The target is a MoaD/ThiS family protein from Thermoprotei, with the sequence: MVVVKVFGYIADIVGWDEKSVDVKGEAELRELLESIVEQEKLVRIIELIGKGQAKILVNGVEASLSTIMQQGDEVAIIPLPSGG

The starting binder is a nanobody, numbered sequentially along its chain: EVQLVESGGGLVQPGGSLRLSCAASGFYVLIAAMAWFRQAPGKEREGVSGILAFDGRTYYADSVKGRFTISSDNAKNTVYLQMNSLRPEDTAVYYCARRSKSTADFFSPSNADYWGKGTLVTVSS

A model of the two together, with the target as the first chain:
């Protein structure tokens, strides 16, 4: 099982704040997220990350969408302050 | 339904340029691992270039580095291959592909789960 937690306004985008997902094979983080987030909403999250307005952590460490998931991993999707 | 439609192939003289387009439907290019492959007569299909739009990484075969540029327009859900300084050895059918894994060797066709029909590029004097 992988636990995915979403914080702040990102929870409003996806419609939940925590989900557990079973990992099959060598799933990449992007594949795992596609299974629990509608693709249109996932596109919005990726765009926020590209603008520096969100980040994804795996086990407390910033990670790319290419990260291979392991049983027991914890994913956090967190908003970043709009610096500006 | 996933579909990939290549366009932009044609006949061009050595030293010329072409831009190939790959229009995708049924998924978002932004969240996918995308690649261009090519197959010349009598040769195996080989990887040319790859792009991970979600983190901006691009990959090139050594034979095309400095001459070809891969890019995407995520709003149009389209991947491009700008081919400059074309040579006769670049003559091939060029295929757009969606890769199943972004971390696997982009040079391997076995990592692609969807293919376009291809577009022919002929470089001839």
């Amino acid at each position: 099982m992988v636990v995915v937690k979403v914080f702040g306004y990102i929870a409003d985008i996806v419609g939940w704040d925590e989900k557990s997902v079973d990992v099959k094979g060598e799933a990449e983080l992007r594949e795992l997220l596609e299974s629990i987030v509608e693709q249109e909403k996932l596109v919005r999250i990726i765009e926020l990350i590209g603008k520096g307005q969100a980040k994804i952590l795996v086990n407390g460490v910033e990670a790319s969408l290419s990260t291979i998931m392991q049983q027991g991993d914890e994913v956090a999707i967190i908003p970043l302050p709009s610096g500006g | 339904e996933v579909q990939l439609v290549e366009s932009g192939g044609g006949l061009v003289q050595p030293g010329g340029s072409l831009r190939l387009s790959c229009a995708a439907s049924g998924f978002y290019v932004l969240i996918a691992a995308m690649a261009w492959f090519r197959q010349a007569p009598g040769k195996e299909r080989e990887g040319v270039s790859g792009i991970l739009a979600f983190d901006g990484r691009t990959y090139y075969a050594d034979s095309v580095k400095g001459r070809f540029t891969i890019s995407s327009d995520n709003a149009k859900n389209t991947v491009y291959l700008q081919m400059n300084s074309l040579r006769p050895e670049d003559t091939a059918v060029y295929y757009c592909a969606r890769r199943s894994k972004s971390t696997a060797d982009f040079f391997s066709p076995s990592n692609a789960d969807y293919w376009g029909k291809g577009t022919l590029v002929t470089v001839s004097s």

All structures and binding outcomes described here are computed predictions, not measurements.

The variant I31->V + S102->H is predicted to bind far worse than the starting design. Binder I31, in CDR1, originally rests against target E34, Q39, L42 and I46, while binder S102, in CDR3, hydrogen bonds to target E28 and S66. Valine may reach less of the first patch, and a rigid imidazole may fit poorly at the second. The variant cannot be placed reliably on the target, so both explanations are inferences, and neither mutation is kept.

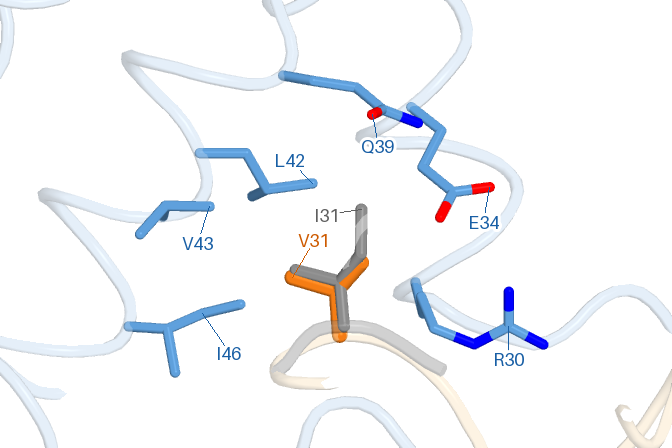
Binder I31->V near target E34, Q39, L42 and I46, with the old side chain in gray, the new one in orange and target residues in blue. Only one of the repeated predictions is pictured each time, with dashes for its possible hydrogen bonds; only those that persist from model to model count as bonds in the text.

With L52->Y + S100->D, the modelled interface deteriorates sharply and no dependable binding mode remains. In the starting design, binder L52 in CDR2 only grazes target S66, and the backbone of binder S100 in CDR3 hydrogen bonds to target R30. Aspartate could in principle pair with that arginine, but it also brings negative charge toward a glutamate-rich surface, and tyrosine may need more room than leucine.

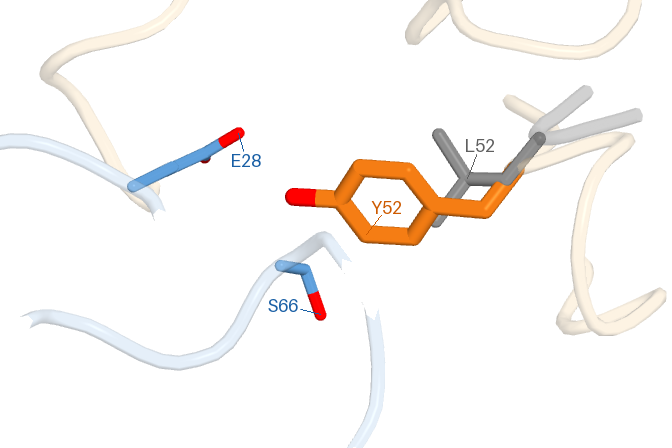
Binder L52->Y beside target E28 and S66.

L30->F + F54->Y ranks far worse than the starting design. Binder L30 in CDR1 lies against target V43 and I46, and binder F54 in CDR2 against target R30, I46 and L65. The variant's own contacts are uncertain, but a wider side chain or an added hydroxyl could disturb this largely nonpolar packing.

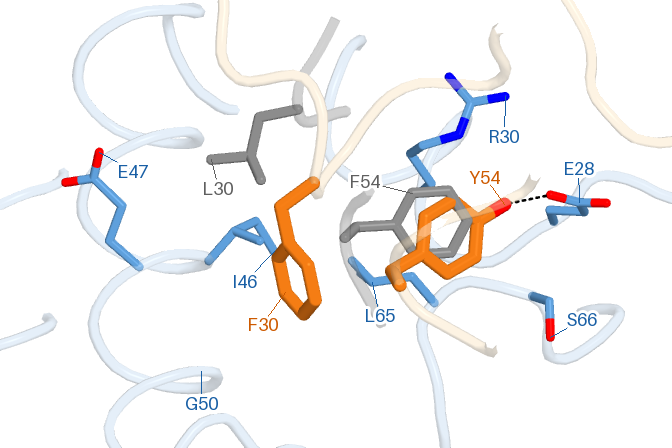
Binder L30->F + F54->Y among target residues including R30, I46, E47 and L65.

The calculation strongly disfavors I31->K + S100->Y + T103->S and finds no convincing pose for it. Lysine puts a charge where binder I31 meets target L42 and I46, and tyrosine adds bulk where the binder backbone approaches target R30. In CDR3, binder T103 hydrogen bonds to target E28 and packs against S66. Serine retains its hydroxyl but lacks the methyl group that may help seat it.

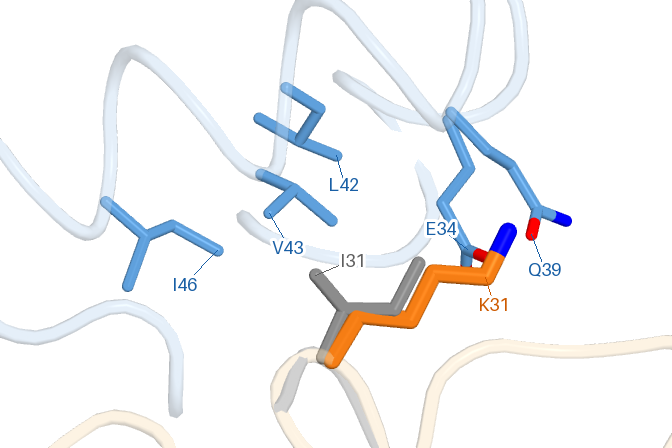
Binder I31->K, superimposed on the earlier design's pose, near target E34, Q39, L42 and I46.

For R99->T + K101->R + S102->G, all in CDR3, the modelled interaction gets much weaker. Binder R99 has no stable target contact to lose, but binder K101 forms a salt bridge with target E31, lies along E28 and hydrogen bonds to the backbone of E26. Arginine preserves the charge with a different geometry, while glycine removes the hydroxyl that bonds to target E28 and S66 and may loosen the loop. Without a reliable model of the variant, these effects remain conjectural.

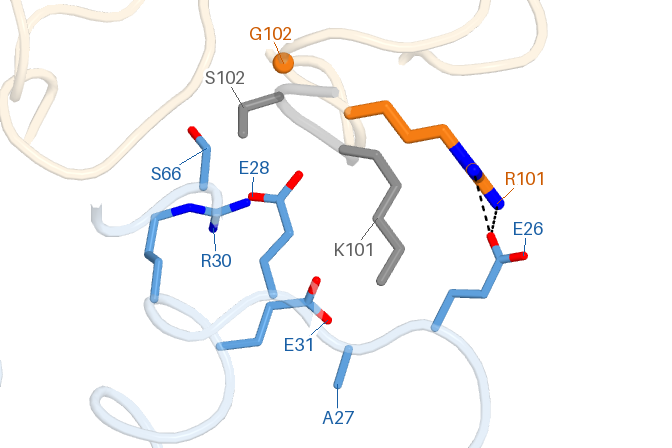
Binder K101->R + S102->G facing target E26, E28, E31 and S66.

F54->Y + S100->Y is predicted to bind far worse than the starting design, and its position on the target is unresolved. Both original binder residues contact target R30, one by packing and the other through its backbone. Two tyrosines may crowd that arginine, or the new hydroxyl at binder position 54 may be costly to bury near target I46 and L65.

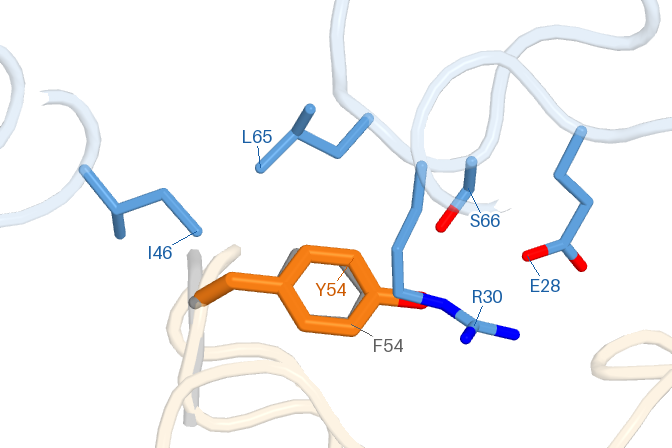
Binder F54->Y with target R30, I46 and L65.

The variant Y28->F + L30->W + D55->N ranks far worse, with no trustworthy pose. In CDR1, binder Y28 lies against target Q39 and V43, next to the V43 and I46 patch covered by binder L30. Binder D55 in CDR2 only brushes target S64 and S66. Tryptophan may be too large for the leucine site, as phenylalanine may have been, although the lost hydroxyl or charge could also matter.

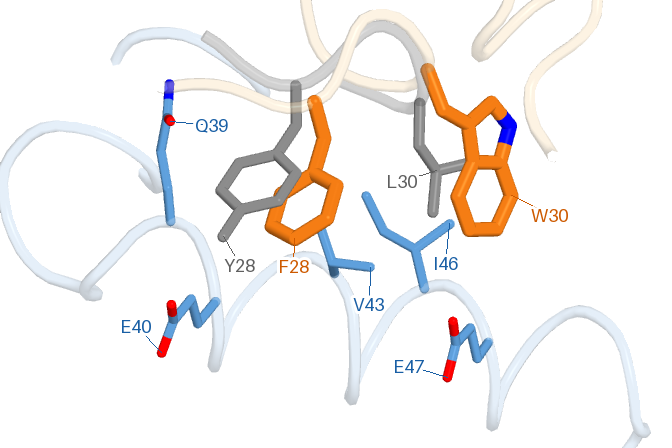
Binder Y28->F + L30->W alongside target Q39, V43 and I46.

F27->Q + Y28->L + T103->H is heavily disfavored by the calculation. Binder F27 makes only marginal contact with target Q39, but replacing it along with Y28 strips CDR1 of its aromatic rings. Histidine is also unlikely to reproduce the short reach of the binder T103 hydroxyl to target E28. No new contacts can be assigned with confidence, and the starting design is retained.

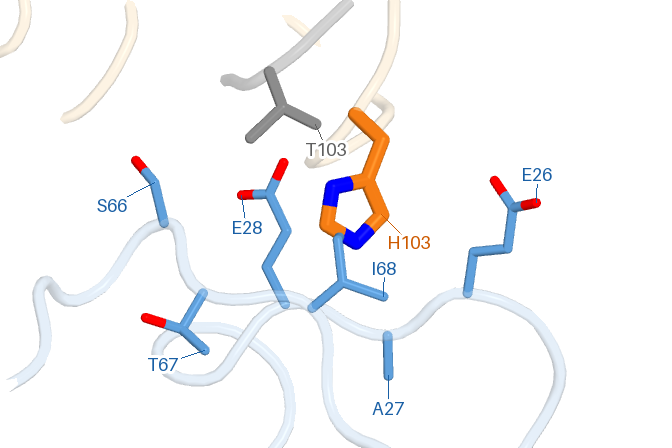
Binder T103->H, overlaid on the earlier design's pose, near target E28, S66 and I68.

The combination F27->Y + F54->M makes the modelled interaction much weaker and leaves the binding mode undefined. The first mutation adds a hydroxyl at the edge of the site, near target Q39. The second keeps a hydrophobic side chain for target R30, I46 and L65 but trades a flat ring for a flexible chain, which suggests that hydrophobicity alone may not suffice there.

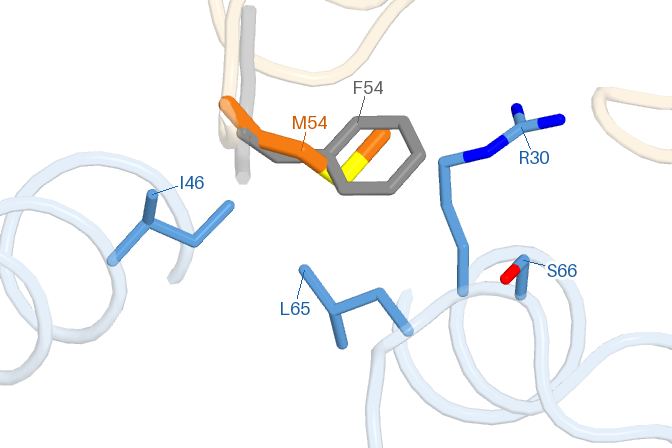
Binder F54->M near target R30, I46, L65 and S66.

Y28->D + A33->L + S100->H is predicted to bind far worse and yields no credible complex. Aspartate offers little surface to replace the binder ring against target Q39 and V43, and histidine enlarges the residue whose backbone meets target R30. Binder A33 in CDR1 has no persistent target contact, so any effect of leucine there may act through loop shape.

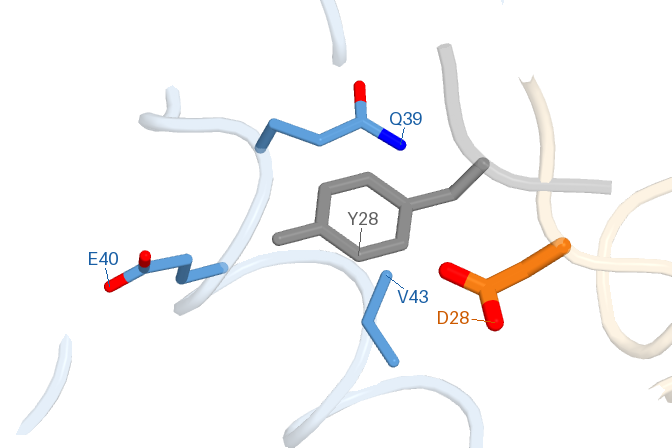
Binder Y28->D beside target Q39, E40 and V43.

Under I31->V + F54->K, the modelled interface deteriorates severely. Both original binder side chains pack against target I46. The variant cannot be positioned with confidence, but shortening one and charging the other plausibly leaves that patch poorly covered, and lysine may also be repelled by target R30.

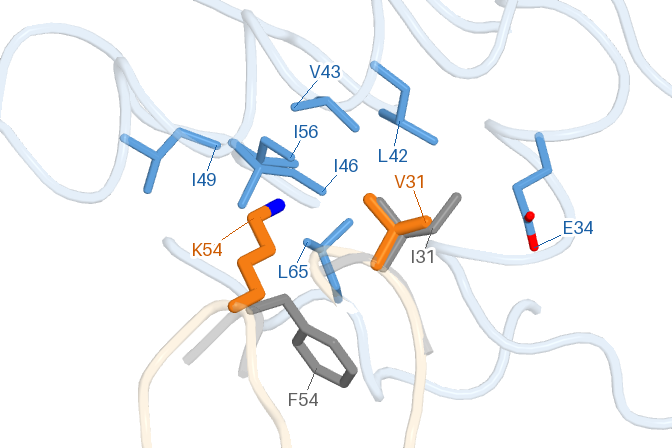
Binder I31->V + F54->K, placed in the earlier design's pose, with target E34, L42, I46 and L65.

I31->N + T103->R ranks far worse than the starting design, which remains the best design so far. Asparagine brings a polar amide to the site facing target L42 and I46. Arginine complements the charge of target E28 but may be too long to replace the close hydrogen bonding of binder T103. No reliable pose is available to check either idea.

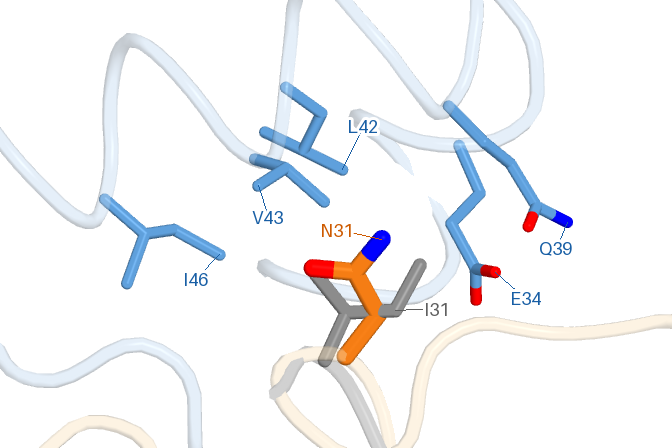
Binder I31->N, superimposed on the earlier design's pose, near target Q39, L42, V43 and I46.

Y28->H + S100->A is predicted to bind better and becomes the best design so far. Binder H28 preserves the packing against target Q39 and V43 and adds a backbone hydrogen bond to Q39. Binder A100 keeps the backbone bond to target R30, which needs no serine hydroxyl, and binder I31 shifts its packing from target I46 to V43. A small, uncharged residue therefore seems to suit binder position 100, and a polar ring position 28, although the gain cannot be assigned to either mutation alone.

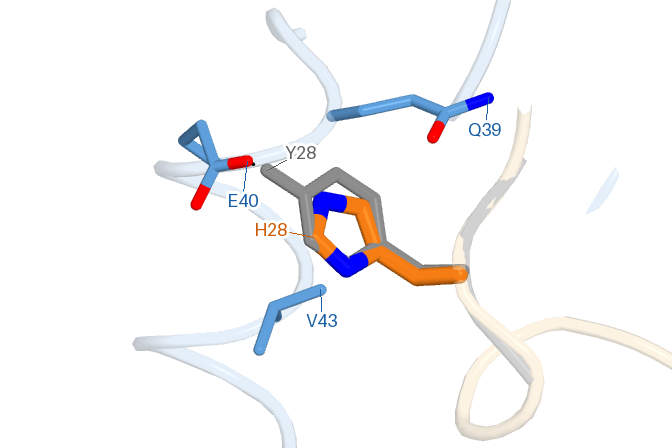
Binder Y28->H beside target Q39, E40 and V43.

Relative to this new design, H28->P + F54->I is strongly disfavored, and neither mutation is carried forward. Proline removes the imidazole that lies on target Q39 and V43 and constrains the binder backbone where it bonds to Q39. Branched isoleucine, though nonpolar, may fill the space by target R30, I46 and L65 less well than a phenyl ring. The variant's actual contacts remain undetermined.

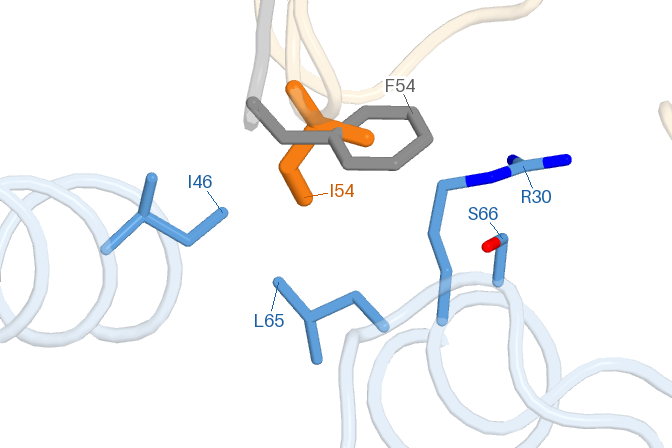
Binder F54->I near target R30, I46, L65 and S66.

With A32->H + R57->S + S102->L, the modelled interface improves, and all three mutations join the best design so far. Binder L102 gives up the serine's side-chain hydrogen bonds but keeps the backbone bond to target E28, and now packs against target E28, R30, L65 and S66. Leucine plausibly suits the nonpolar surface offered by L65 and the aliphatic stems of the charged residues, as histidine and glycine may not.

The credit may be shared, however. Binder H32 in CDR1 lightly touches target R30, E34 and Q39, where alanine only grazed R30. Binder R57 in CDR2, hydrogen bonded to target S66 at the start, has no steady contact by this stage, and neither does serine. Elsewhere, binder I31 gains packing against target I46 and L65, binder F54 loses its packing against target R30 and I46, and binder H28 loses its backbone bond to target Q39.

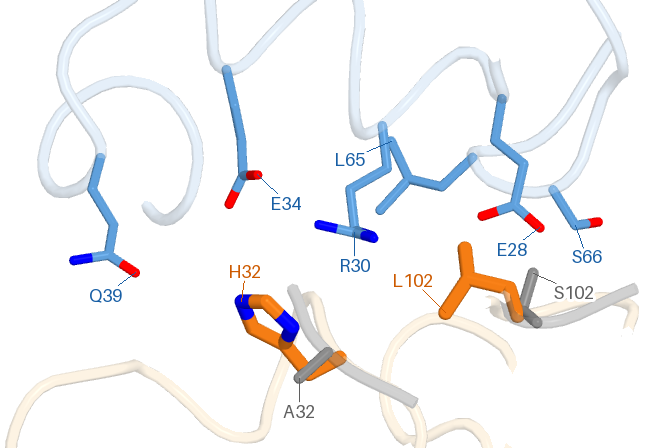
Binder A32->H + S102->L with target E28, R30, E34, Q39, L65 and S66.

A104->G + N111->E ranks better than the best design so far and is kept. Neither of these binder CDR3 positions contacts the target steadily, before or after mutation. The backbone hydrogen bond between binder H28 and target Q39 returns, possibly through a shift in loop conformation, but direct contacts do not explain the result.

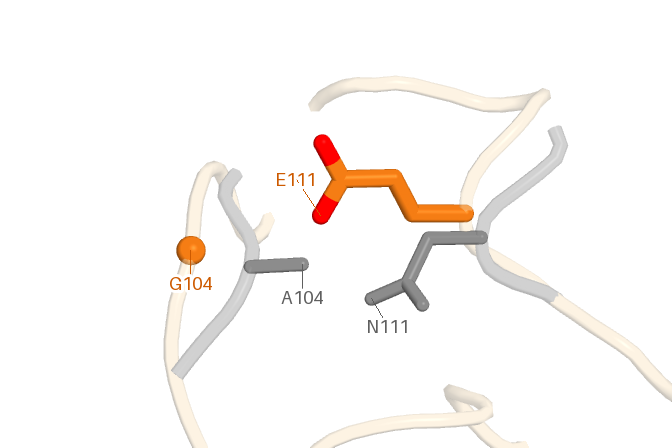
Binder A104->G + N111->E, with no target residue close enough to be drawn.

The best design overall carries Y28->H + A32->H + R57->S + S100->A + S102->L + A104->G + N111->E. It is predicted to bind far better than the starting design, and its interface is modelled with confidence. Its sequence is: EVQLVESGGGLVQPGGSLRLSCAASGFHVLIHAMAWFRQAPGKEREGVSGILAFDGSTYYADSVKGRFTISSDNAKNTVYLQMNSLRPEDTAVYYCARRAKLTGDFFSPSEADYWGKGTLVTVSS

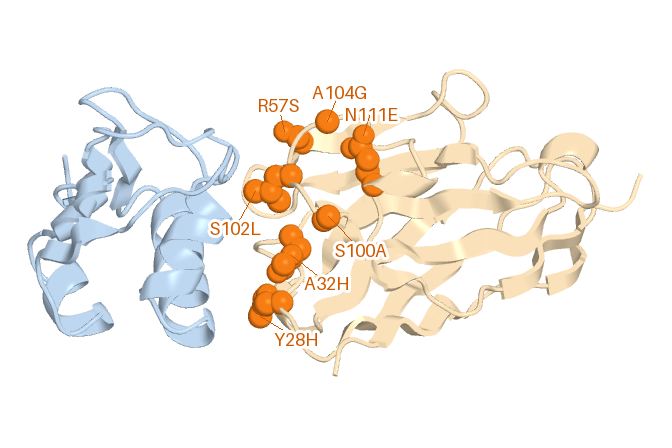
The whole final complex, with the target in pale blue, the binder in pale orange and side chains that differ from the start as orange spheres.

The predictions favor a binder that covers the target's nonpolar patch with CDR1 and CDR2 and engages the neighboring charged residues with CDR3. On the first surface, they favor a polar ring, binder H28, against target Q39 and V43, and medium-sized aliphatic residues, binder L30 and I31, over target V43 and I46, with binder I31 and F54 reaching target L65. On the second, they favor a small binder residue at 100 whose backbone bonds to target R30, and binder K101 paired with target E31. Binder L102 adds packing across target E28, R30, L65 and S66, while binder T103 bonds to target E28 through both backbone and hydroxyl.

The calculation disfavors variants with aromatic bulk at binder position 30, shorter or polar residues at 31, large or acidic residues at 100, or any tested replacement of binder F54, K101 or T103. Because every variant combines mutations, these preferences are inferred from combinations, and none is isolated to a single position.